A surface that mixes hydrophobic side chains, charged groups and exposed loop backbone poses a chemical problem: a binder must cover the greasy parts while replacing the water it strips from the polar ones. Here that surface belongs to a UPF0236 family transposase-like protein from Coriobacteriia, possibly a single domain of it, and the binder is a nanobody. All structures and binding outcomes are computed predictions rather than measurements.

Target sequence: MVAAAMRKIAAGVLRRCIERFDAELVGNMPRGWSVHERAVRTLVTLVGGIAFVRTVFRDEFGRRRALADELLGIPPRARVSPGRS

Starting nanobody: QVQLQESGGGSVQPGGSLTLSCAASGYGFTMLSAGWFRQAPGKENEGVAAIWVKIGYTTYADSVKGRFTISRDNAKDTVYLRMNSLKPEDTAIYYCASNFRRRGTDISGHYWGQGTQVTVSS

Folding the sequences together gives this model.
């Protein structure tokens, strides 16, 4: 009971920290960068499963980057082609 | 109110090196990010490198990766572009652009320098 409640609190803090970090990346982005989309990422962590919204950027070279994931060391998901199951 | 001044341009032979500087002047602003752009004769302006100041994250055009390094002096509002193994294709006017936030506000804006010429003669 107490341990489960502590894990739920910690997961909420972790999610908010990640989302705040992402917001700072957006606000600080250099010229030529833009927001492509905002997308949910889910992870299994030591404090449980979390879901957070972060930004997929388009850099000045046209490349799509989930920059928060890259900087936090979160591996990319397996590639999934549109229209396939 | 923020002014950017590039320096360090010049002529070098292929394989040579140059370091460009972009010095910001003004008060009451915080540099959030910076980037270098270039325009060769008859070509569109293109990005070369960028840096997020607070976290030190850097990006590069594929054509300059491994040869160019963007950096910043934490004690100064100065951004550098160290260019090694220069090629004739690197000949261009190089521009610094920076994103600044007015201290104590959420207001930010992008500023450009006047450019500095880099010529790599073959």
């Amino acid at each position: 009971m107490v341990a489960a409640a502590m894990r739920k609190i910690a997961a909420g803090v972790l999610r908010r920290c990640i989302e705040r970090f992402d917001a700072e990346l957006v606000g600080n982005m250099p010229r030529g960068w833009s927001v492509h989309e905002r997308a949910v990422r889910t992870l299994v962590t030591l404090v449980g499963g979390i879901a957070f919204v972060r930004t997929v950027f388009r850099d000045e070279f046209g490349r799509r980057r989930a920059l928060a994931d890259e900087l936090l060391g979160i591996p990319p998901r397996a590639r999934v082609s549109p229209g396939r199951s | 109110q923020v002014q950017l001044q590039e320096s360090g341009g010049g002529s070098v032979q292929p394989g040579g090196s140059l370091t460009l500087s972009c010095a910001a002047s003004g008060y009451g602003f915080t540099m959030l990010s910076a980037g270098w752009f270039r325009q060769a004769p008859g070509k569109e302006n293109e990005g070369v490198a960028a840096i997020w100041v607070k976290i030190g994250y850097t990006t590069y055009a594929d054509s300059v990766k491994g040869r160019f390094t963007i950096s910043r002096d934490n004690a100064k509002d100065t951004v550098y572009l160290r260019m090694n193994s220069l090629k004739p294709e690197d000949t261009a006017i190089y521009y610094c652009a920076s994103n600044f936030r007015r201290r104590g506000t959420d207001i930010s804006g992008h500023y450009w320098g006047q450019g500095t010429q880099v010529t790599v003669s073959s």

Numbering is sequential along each chain and follows no antibody scheme. Each mutant is compared with the parent sequence, meaning the best design up to that point.

## Mutant 1: I107E+H110Y

Both substitutions lie in CDR3, the nanobody's third binding loop. Ile107 has no steady contact with the target, while His110 rests against target Arg31. The pair is predicted to improve binding and is carried forward.

Glu107 also finds no lasting partner, but Tyr110 keeps the Arg31 contact, reaches target Pro30 and hydrogen-bonds to the Met29 backbone. The longer, hydroxyl-tipped ring is a plausible contributor, although this mutant cannot separate the two substitutions.

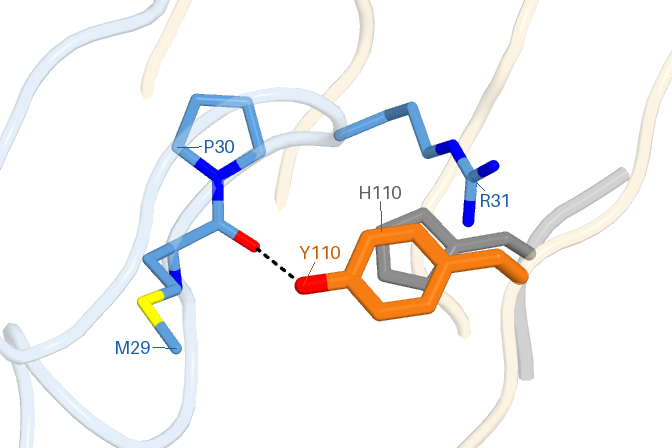
H110Y beside target Met29, Pro30 and Arg31, with the old side chain gray, the new one orange and the target blue. Only one of the repeated predictions is pictured each time, with dashes for its possible hydrogen bonds; the text follows the consensus of the predictions, so the two can differ.

## Mutant 2: N99K

Asn99 in CDR3 hydrogen-bonds to the backbone of target Gly27 and Met29. With lysine here, the nanobody is predicted to bind more tightly, and this becomes the parent sequence.

Lys99 retains only the bond to Gly27. Its charged amine may suit a backbone carbonyl near the end of the target helix, but the contacts alone do not explain the gain.

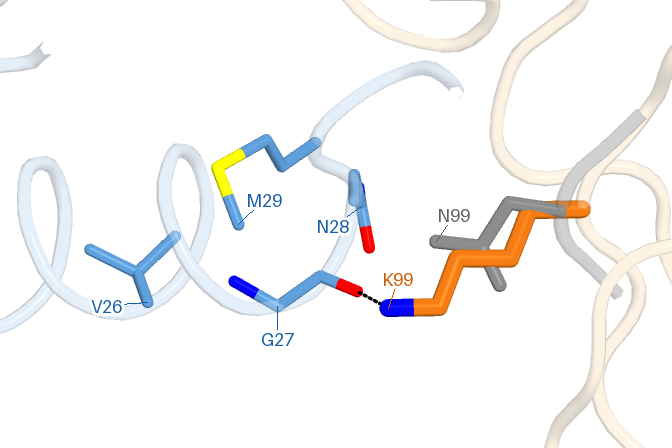
N99K with target Val26, Gly27, Asn28 and Met29.

## Mutant 3: W52Y+Y57N

In CDR2, Trp52 lies against target Leu25, Asn28, Met29, Pro30, Trp33 and Leu67. Nearby, binder Tyr57 touches target Leu67 and Leu71 and hydrogen-bonds to Arg65. Replacing both is predicted to impair binding severely, so the parent sequence stays.

No reliable binding arrangement emerges. Two smaller, more polar residues probably cover this largely hydrophobic patch poorly, though neither can be blamed alone.

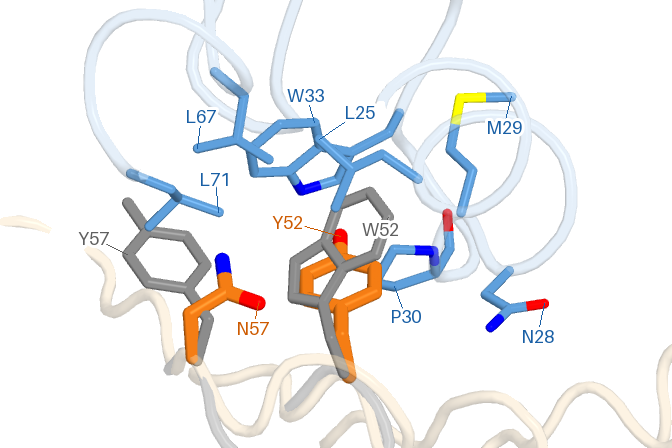
W52Y+Y57N laid onto the parent's pose, near target Leu25, Trp33, Leu67 and Leu71.

## Mutant 4: W52F

Trp52 now changes alone, on the same patch around target Leu25, Pro30 and Trp33. Phenylalanine is predicted to improve binding and is kept.

Phe52 touches all the same target residues. Binder Tyr57 gains contact with target Trp33 and a hydrogen bond to Glu70, and binder Thr59 gains a hydrogen bond to target Glu60. The compact, nonpolar ring may fill the site while letting its neighbours settle closer.

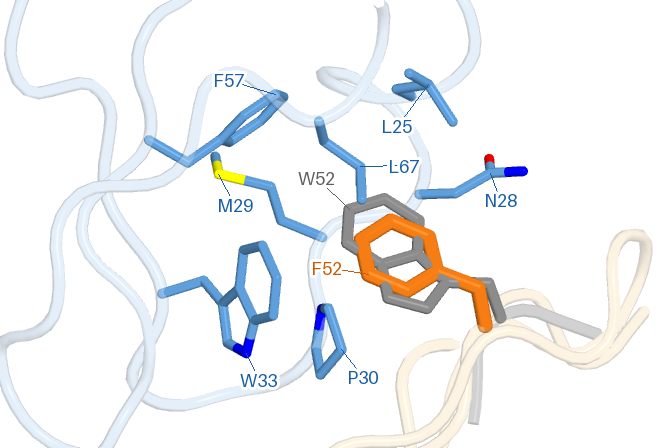
W52F among target Leu25, Pro30, Trp33, Phe57 and Leu67.

## Mutant 5: T59Y

Thr59 in CDR2 sits against target Trp33 and hydrogen-bonds to Glu60. The tyrosine mutant is predicted to bind far more weakly and is set aside.

The complex cannot be modelled with confidence. A long aromatic side chain likely crowds this spot and cannot put its hydroxyl where threonine does.

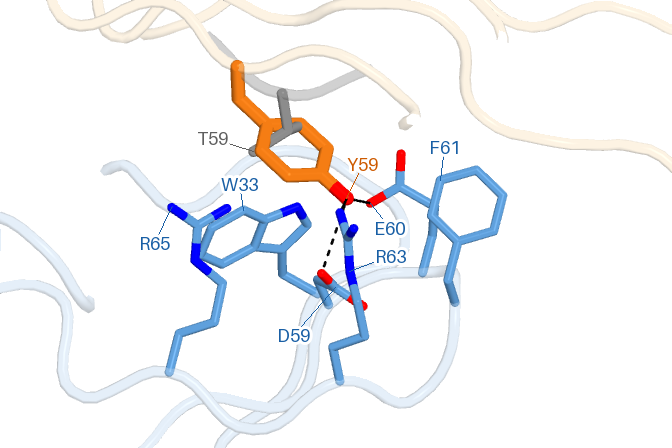
T59Y with target Trp33, Glu60, Phe61 and Arg65.

## Mutant 6: L32N

Leu32 in CDR1 leans on target Asn28. Asparagine is predicted to impair binding greatly, and leucine stays.

Binder Asn32 still touches Asn28 and even adds a hydrogen bond to it, so the contacts do not account for the loss. Possibly the new bond fails to repay the cost of taking an amide out of water.

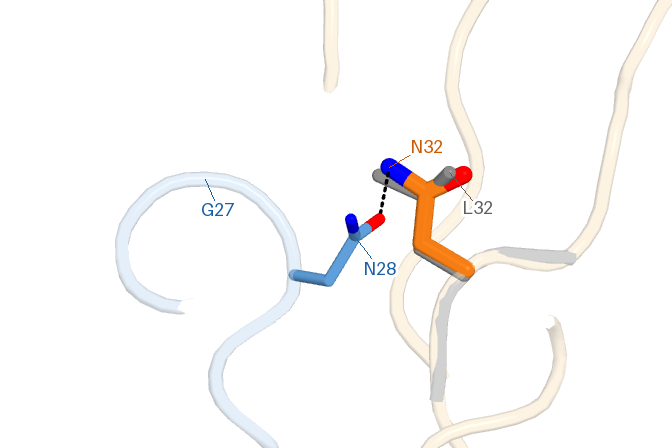
L32N next to target Gly27 and Asn28.

## Mutant 7: F100L

Phe100 in CDR3 makes no persistent contact with the target. The mutant is predicted to bind more tightly, and Leu100 joins the parent sequence.

Leucine has no steady contact either, but the adjacent Lys99 now nestles against target Gly27 and Asn28. The effect therefore seems indirect, perhaps a shift in the shape of the loop.

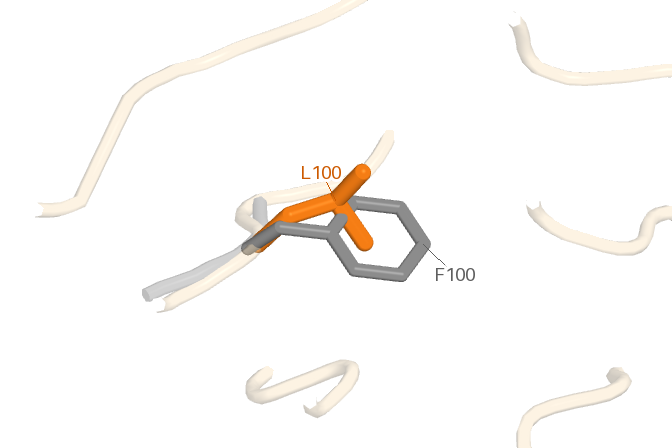
F100L, with no target residue close enough to be drawn.

## Mutant 8: S33D+Y110W

Ser33 in CDR1 hydrogen-bonds to the backbone of target Asn28 and Met29 and touches Pro30. Binder Tyr110 engages the same loop from Met29 to Arg31. Together the substitutions are predicted to weaken binding sharply, and neither is kept.

The nanobody has no dependable placement. Aspartate may be repelled by backbone carbonyls, and tryptophan lacks the tyrosine hydroxyl; either or both could be responsible.

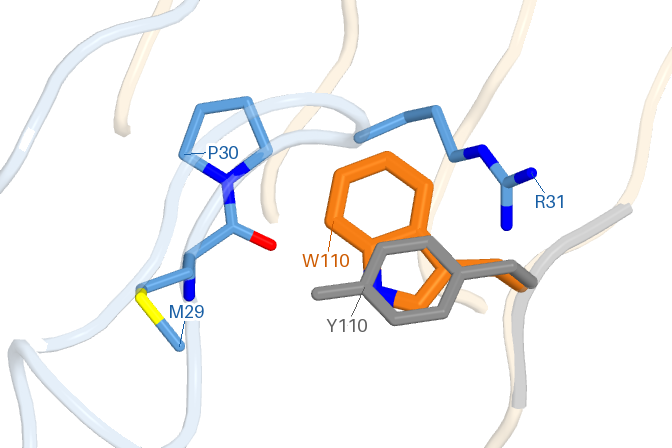
Y110W laid onto the parent's pose, beside target Met29, Pro30 and Arg31.

## Mutant 9: Y110L

Tyr110 in CDR3 covers target Pro30 and Arg31 and bonds to the Met29 backbone. A large loss of binding is predicted with leucine, so tyrosine remains.

Leu110 reaches only Arg31, and binder Lys99 no longer lies snugly against target Gly27. The shorter aliphatic side chain apparently replaces neither the ring's broad face nor its hydrogen bond.

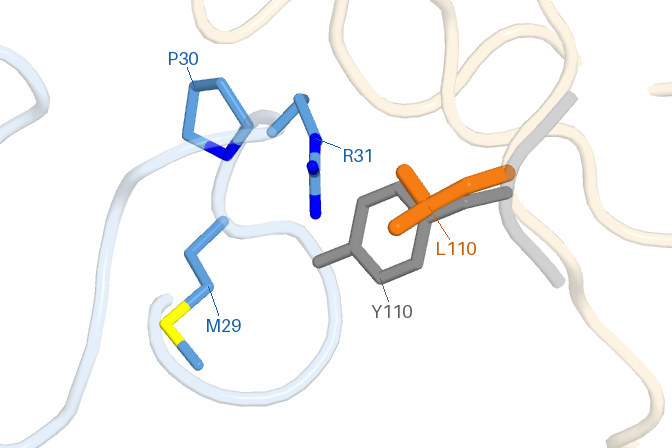
Y110L with target Met29, Pro30 and Arg31.

## Mutant 10: S33F

Binder Ser33, which bonds to the backbone of target Asn28 and Met29, is now substituted alone. Phenylalanine is predicted to impair binding heavily and is dropped.

No convincing complex results. The ring cannot make serine's hydrogen bonds and is probably too bulky to sit so near the target loop.

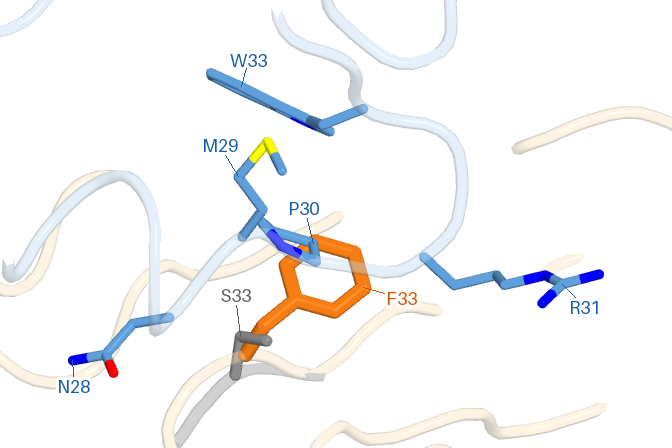
S33F laid onto the parent's pose, near target Asn28, Met29, Pro30 and Trp33.

## Mutant 11: S33N

Asparagine takes the place of binder Ser33, beside target Asn28, Met29 and Pro30. This mutant is predicted to bind much more weakly, leaving the parent sequence unchanged.

Asn33 preserves the backbone hydrogen bonds and presses against that whole stretch. However, binder Lys99 loses its close fit with target Gly27 and Asn28, and binder Tyr110 loses Pro30. Even a little extra bulk may push the target loop away from CDR3.

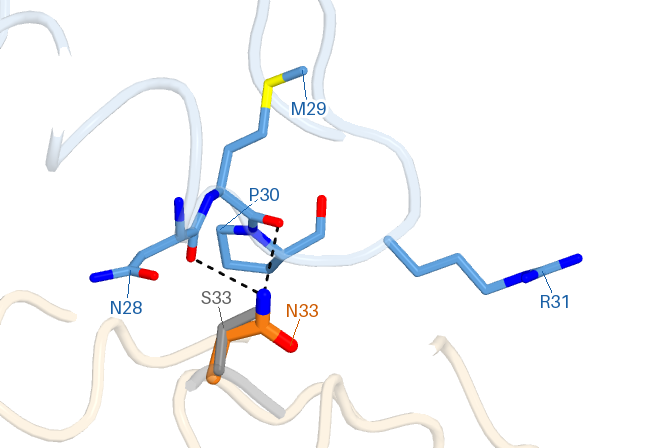
S33N with target Asn28, Met29, Pro30 and Arg31.

## Mutant 12: F52N

Phe52 in CDR2 occupies the patch lined by target Leu25, Pro30, Trp33 and Leu67. Predicted binding falls steeply with asparagine, and the ring is retained.

The mutant's position on the target is uncertain. A small amide would likely leave empty space and put polar atoms among hydrophobic neighbours.

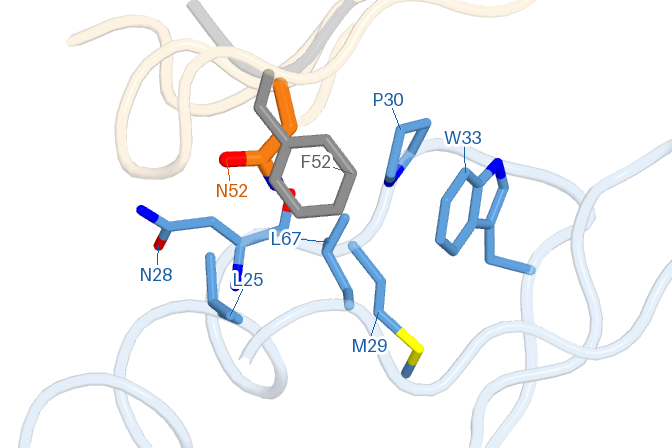
F52N laid onto the parent's pose, among target Leu25, Pro30, Trp33 and Leu67.

## Mutant 13: Y110F

This substitution removes only the hydroxyl of binder Tyr110, the residue that bonds to the target Met29 backbone. It is predicted to impair binding, though less than leucine does, and is not adopted.

Phe110 still covers Pro30 and Arg31, but the hydrogen bond is gone and binder Lys99 loosens from target Gly27 and Asn28. Read alongside Y110L, this suggests that ring and hydroxyl each contribute.

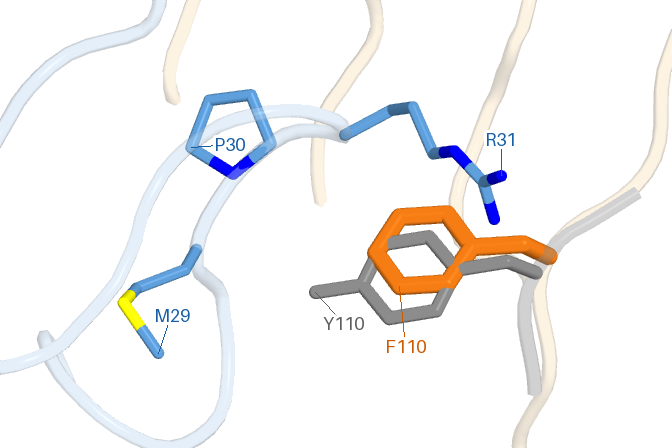
Y110F beside target Met29, Pro30 and Arg31.

## Mutant 14: S33V

Valine replaces binder Ser33, which touches target Pro30 and bonds to the preceding backbone. The nanobody is predicted to bind far more weakly, so serine stays.

Modelling yields no trustworthy interface. Valine is fairly small, but its branched side chain offers methyl groups where the backbone presumably needs a hydroxyl.

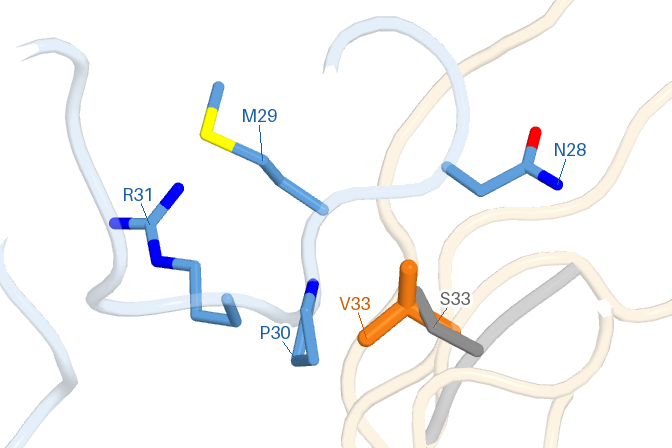
S33V laid onto the parent's pose, with target Asn28 through Arg31.

## Mutant 15: I55S

Ile55 in CDR2 makes a hydrophobic contact with target Leu71. Serine is predicted to impair binding greatly and is discarded.

No well-defined complex is obtained. The isoleucine may seal the edge of the hydrophobic patch or help shape CDR2, tasks a small polar residue would do poorly.

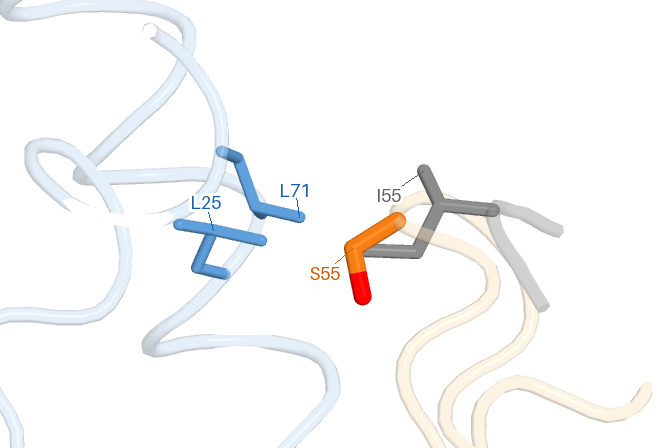
I55S laid onto the parent's pose, near target Leu25 and Leu71.

## Mutant 16: S33R

Binder Ser33, hydrogen-bonded to the main chain at target Asn28 and Met29, becomes arginine. Much weaker binding is predicted, and the parent sequence stands.

The binding geometry is unresolved. Arginine donates hydrogen bonds readily, but it is probably far too long for the gap that serine spans.

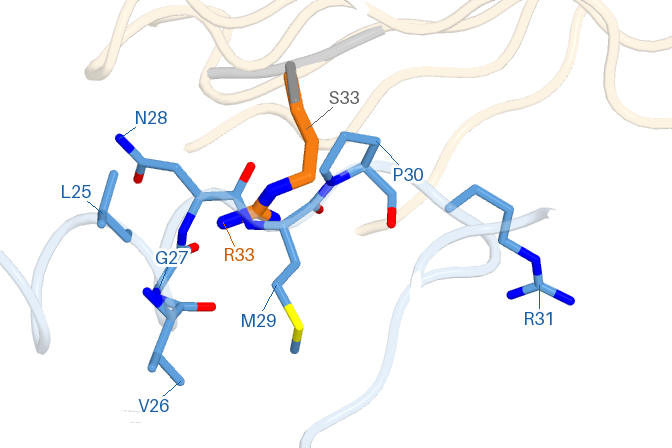
S33R laid onto the parent's pose, with target Leu25 through Arg31.

## Mutant 17: F52E

Glutamate replaces binder Phe52, whose target neighbours include Leu25, Met29, Trp33 and Leu67. The substitution is predicted to impair binding severely and is not carried forward.

No credible placement is found. As with asparagine, the aromatic surface is lost, and burying a negative charge likely adds a further cost.

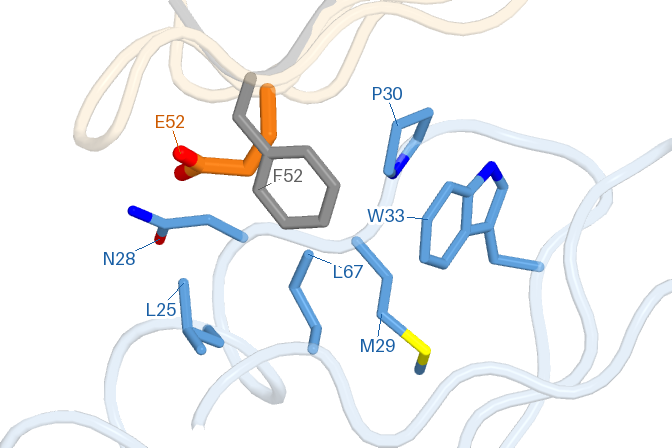
F52E laid onto the parent's pose, among target Leu25, Met29, Trp33 and Leu67.

## Mutant 18: S33K

Lysine replaces binder Ser33 against target Asn28, Met29 and Pro30. This mutant is predicted to bind far more weakly, and serine is retained.

Its contacts cannot be assigned reliably. Like every other replacement tried here, lysine is larger than serine, which points to limited room as the shared problem.

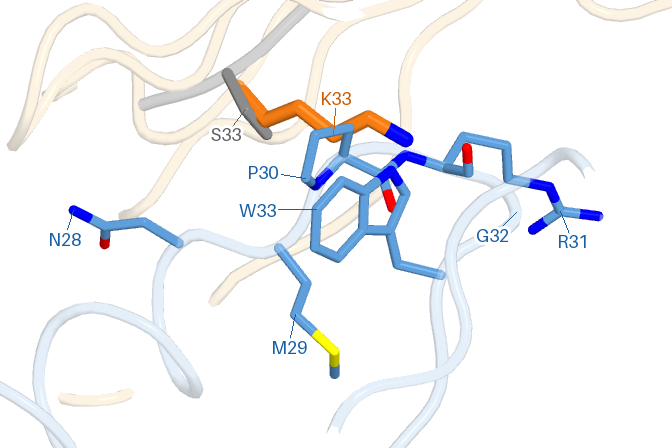
S33K laid onto the parent's pose, with target Asn28 through Trp33.

## The resulting design

The best design carries W52F+N99K+F100L+I107E+H110Y. It is predicted to bind far more tightly than the starting nanobody, and its interface is modelled with confidence.

Final sequence: QVQLQESGGGSVQPGGSLTLSCAASGYGFTMLSAGWFRQAPGKENEGVAAIFVKIGYTTYADSVKGRFTISRDNAKDTVYLRMNSLKPEDTAIYYCASKLRRRGTDESGYYWGQGTQVTVSS

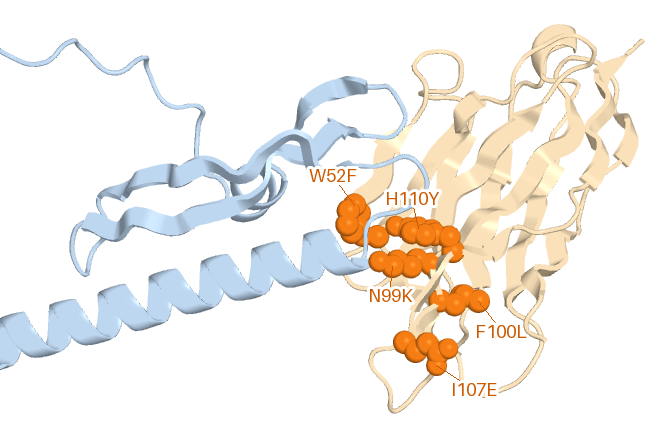
The whole final complex, with the target pale blue, the binder pale orange and the side chains that differ from the start as orange spheres.

## What this target wants

The predictions favor a binder that grips the target backbone from Gly27 to Met29 and covers the hydrophobic patch beside it. The grip comes from a small hydroxyl side chain at binder position 33, lysine at 99, and tyrosine at 110 with both ring and hydroxyl. Leucine at 100 seems to help indirectly.

On the patch, phenylalanine is the best residue tried at binder position 52, supported by hydrophobic Leu32 and Ile55. Binder Tyr57 and the compact Thr59 combine contact with target Trp33 and hydrogen bonds to charged neighbours. Salt bridges join binder Lys54 to target Glu24 and binder Asp62 to target Arg63, and framework Phe37 and Trp112 meet target Arg31, though these positions are untested.

The predictions argue against enlarging binder Ser33, placing a bulky ring at 59, removing the hydroxyl at 110, or trading the hydrophobic side chains at 32, 52 and 55 for small polar ones or, at 52, a charged one.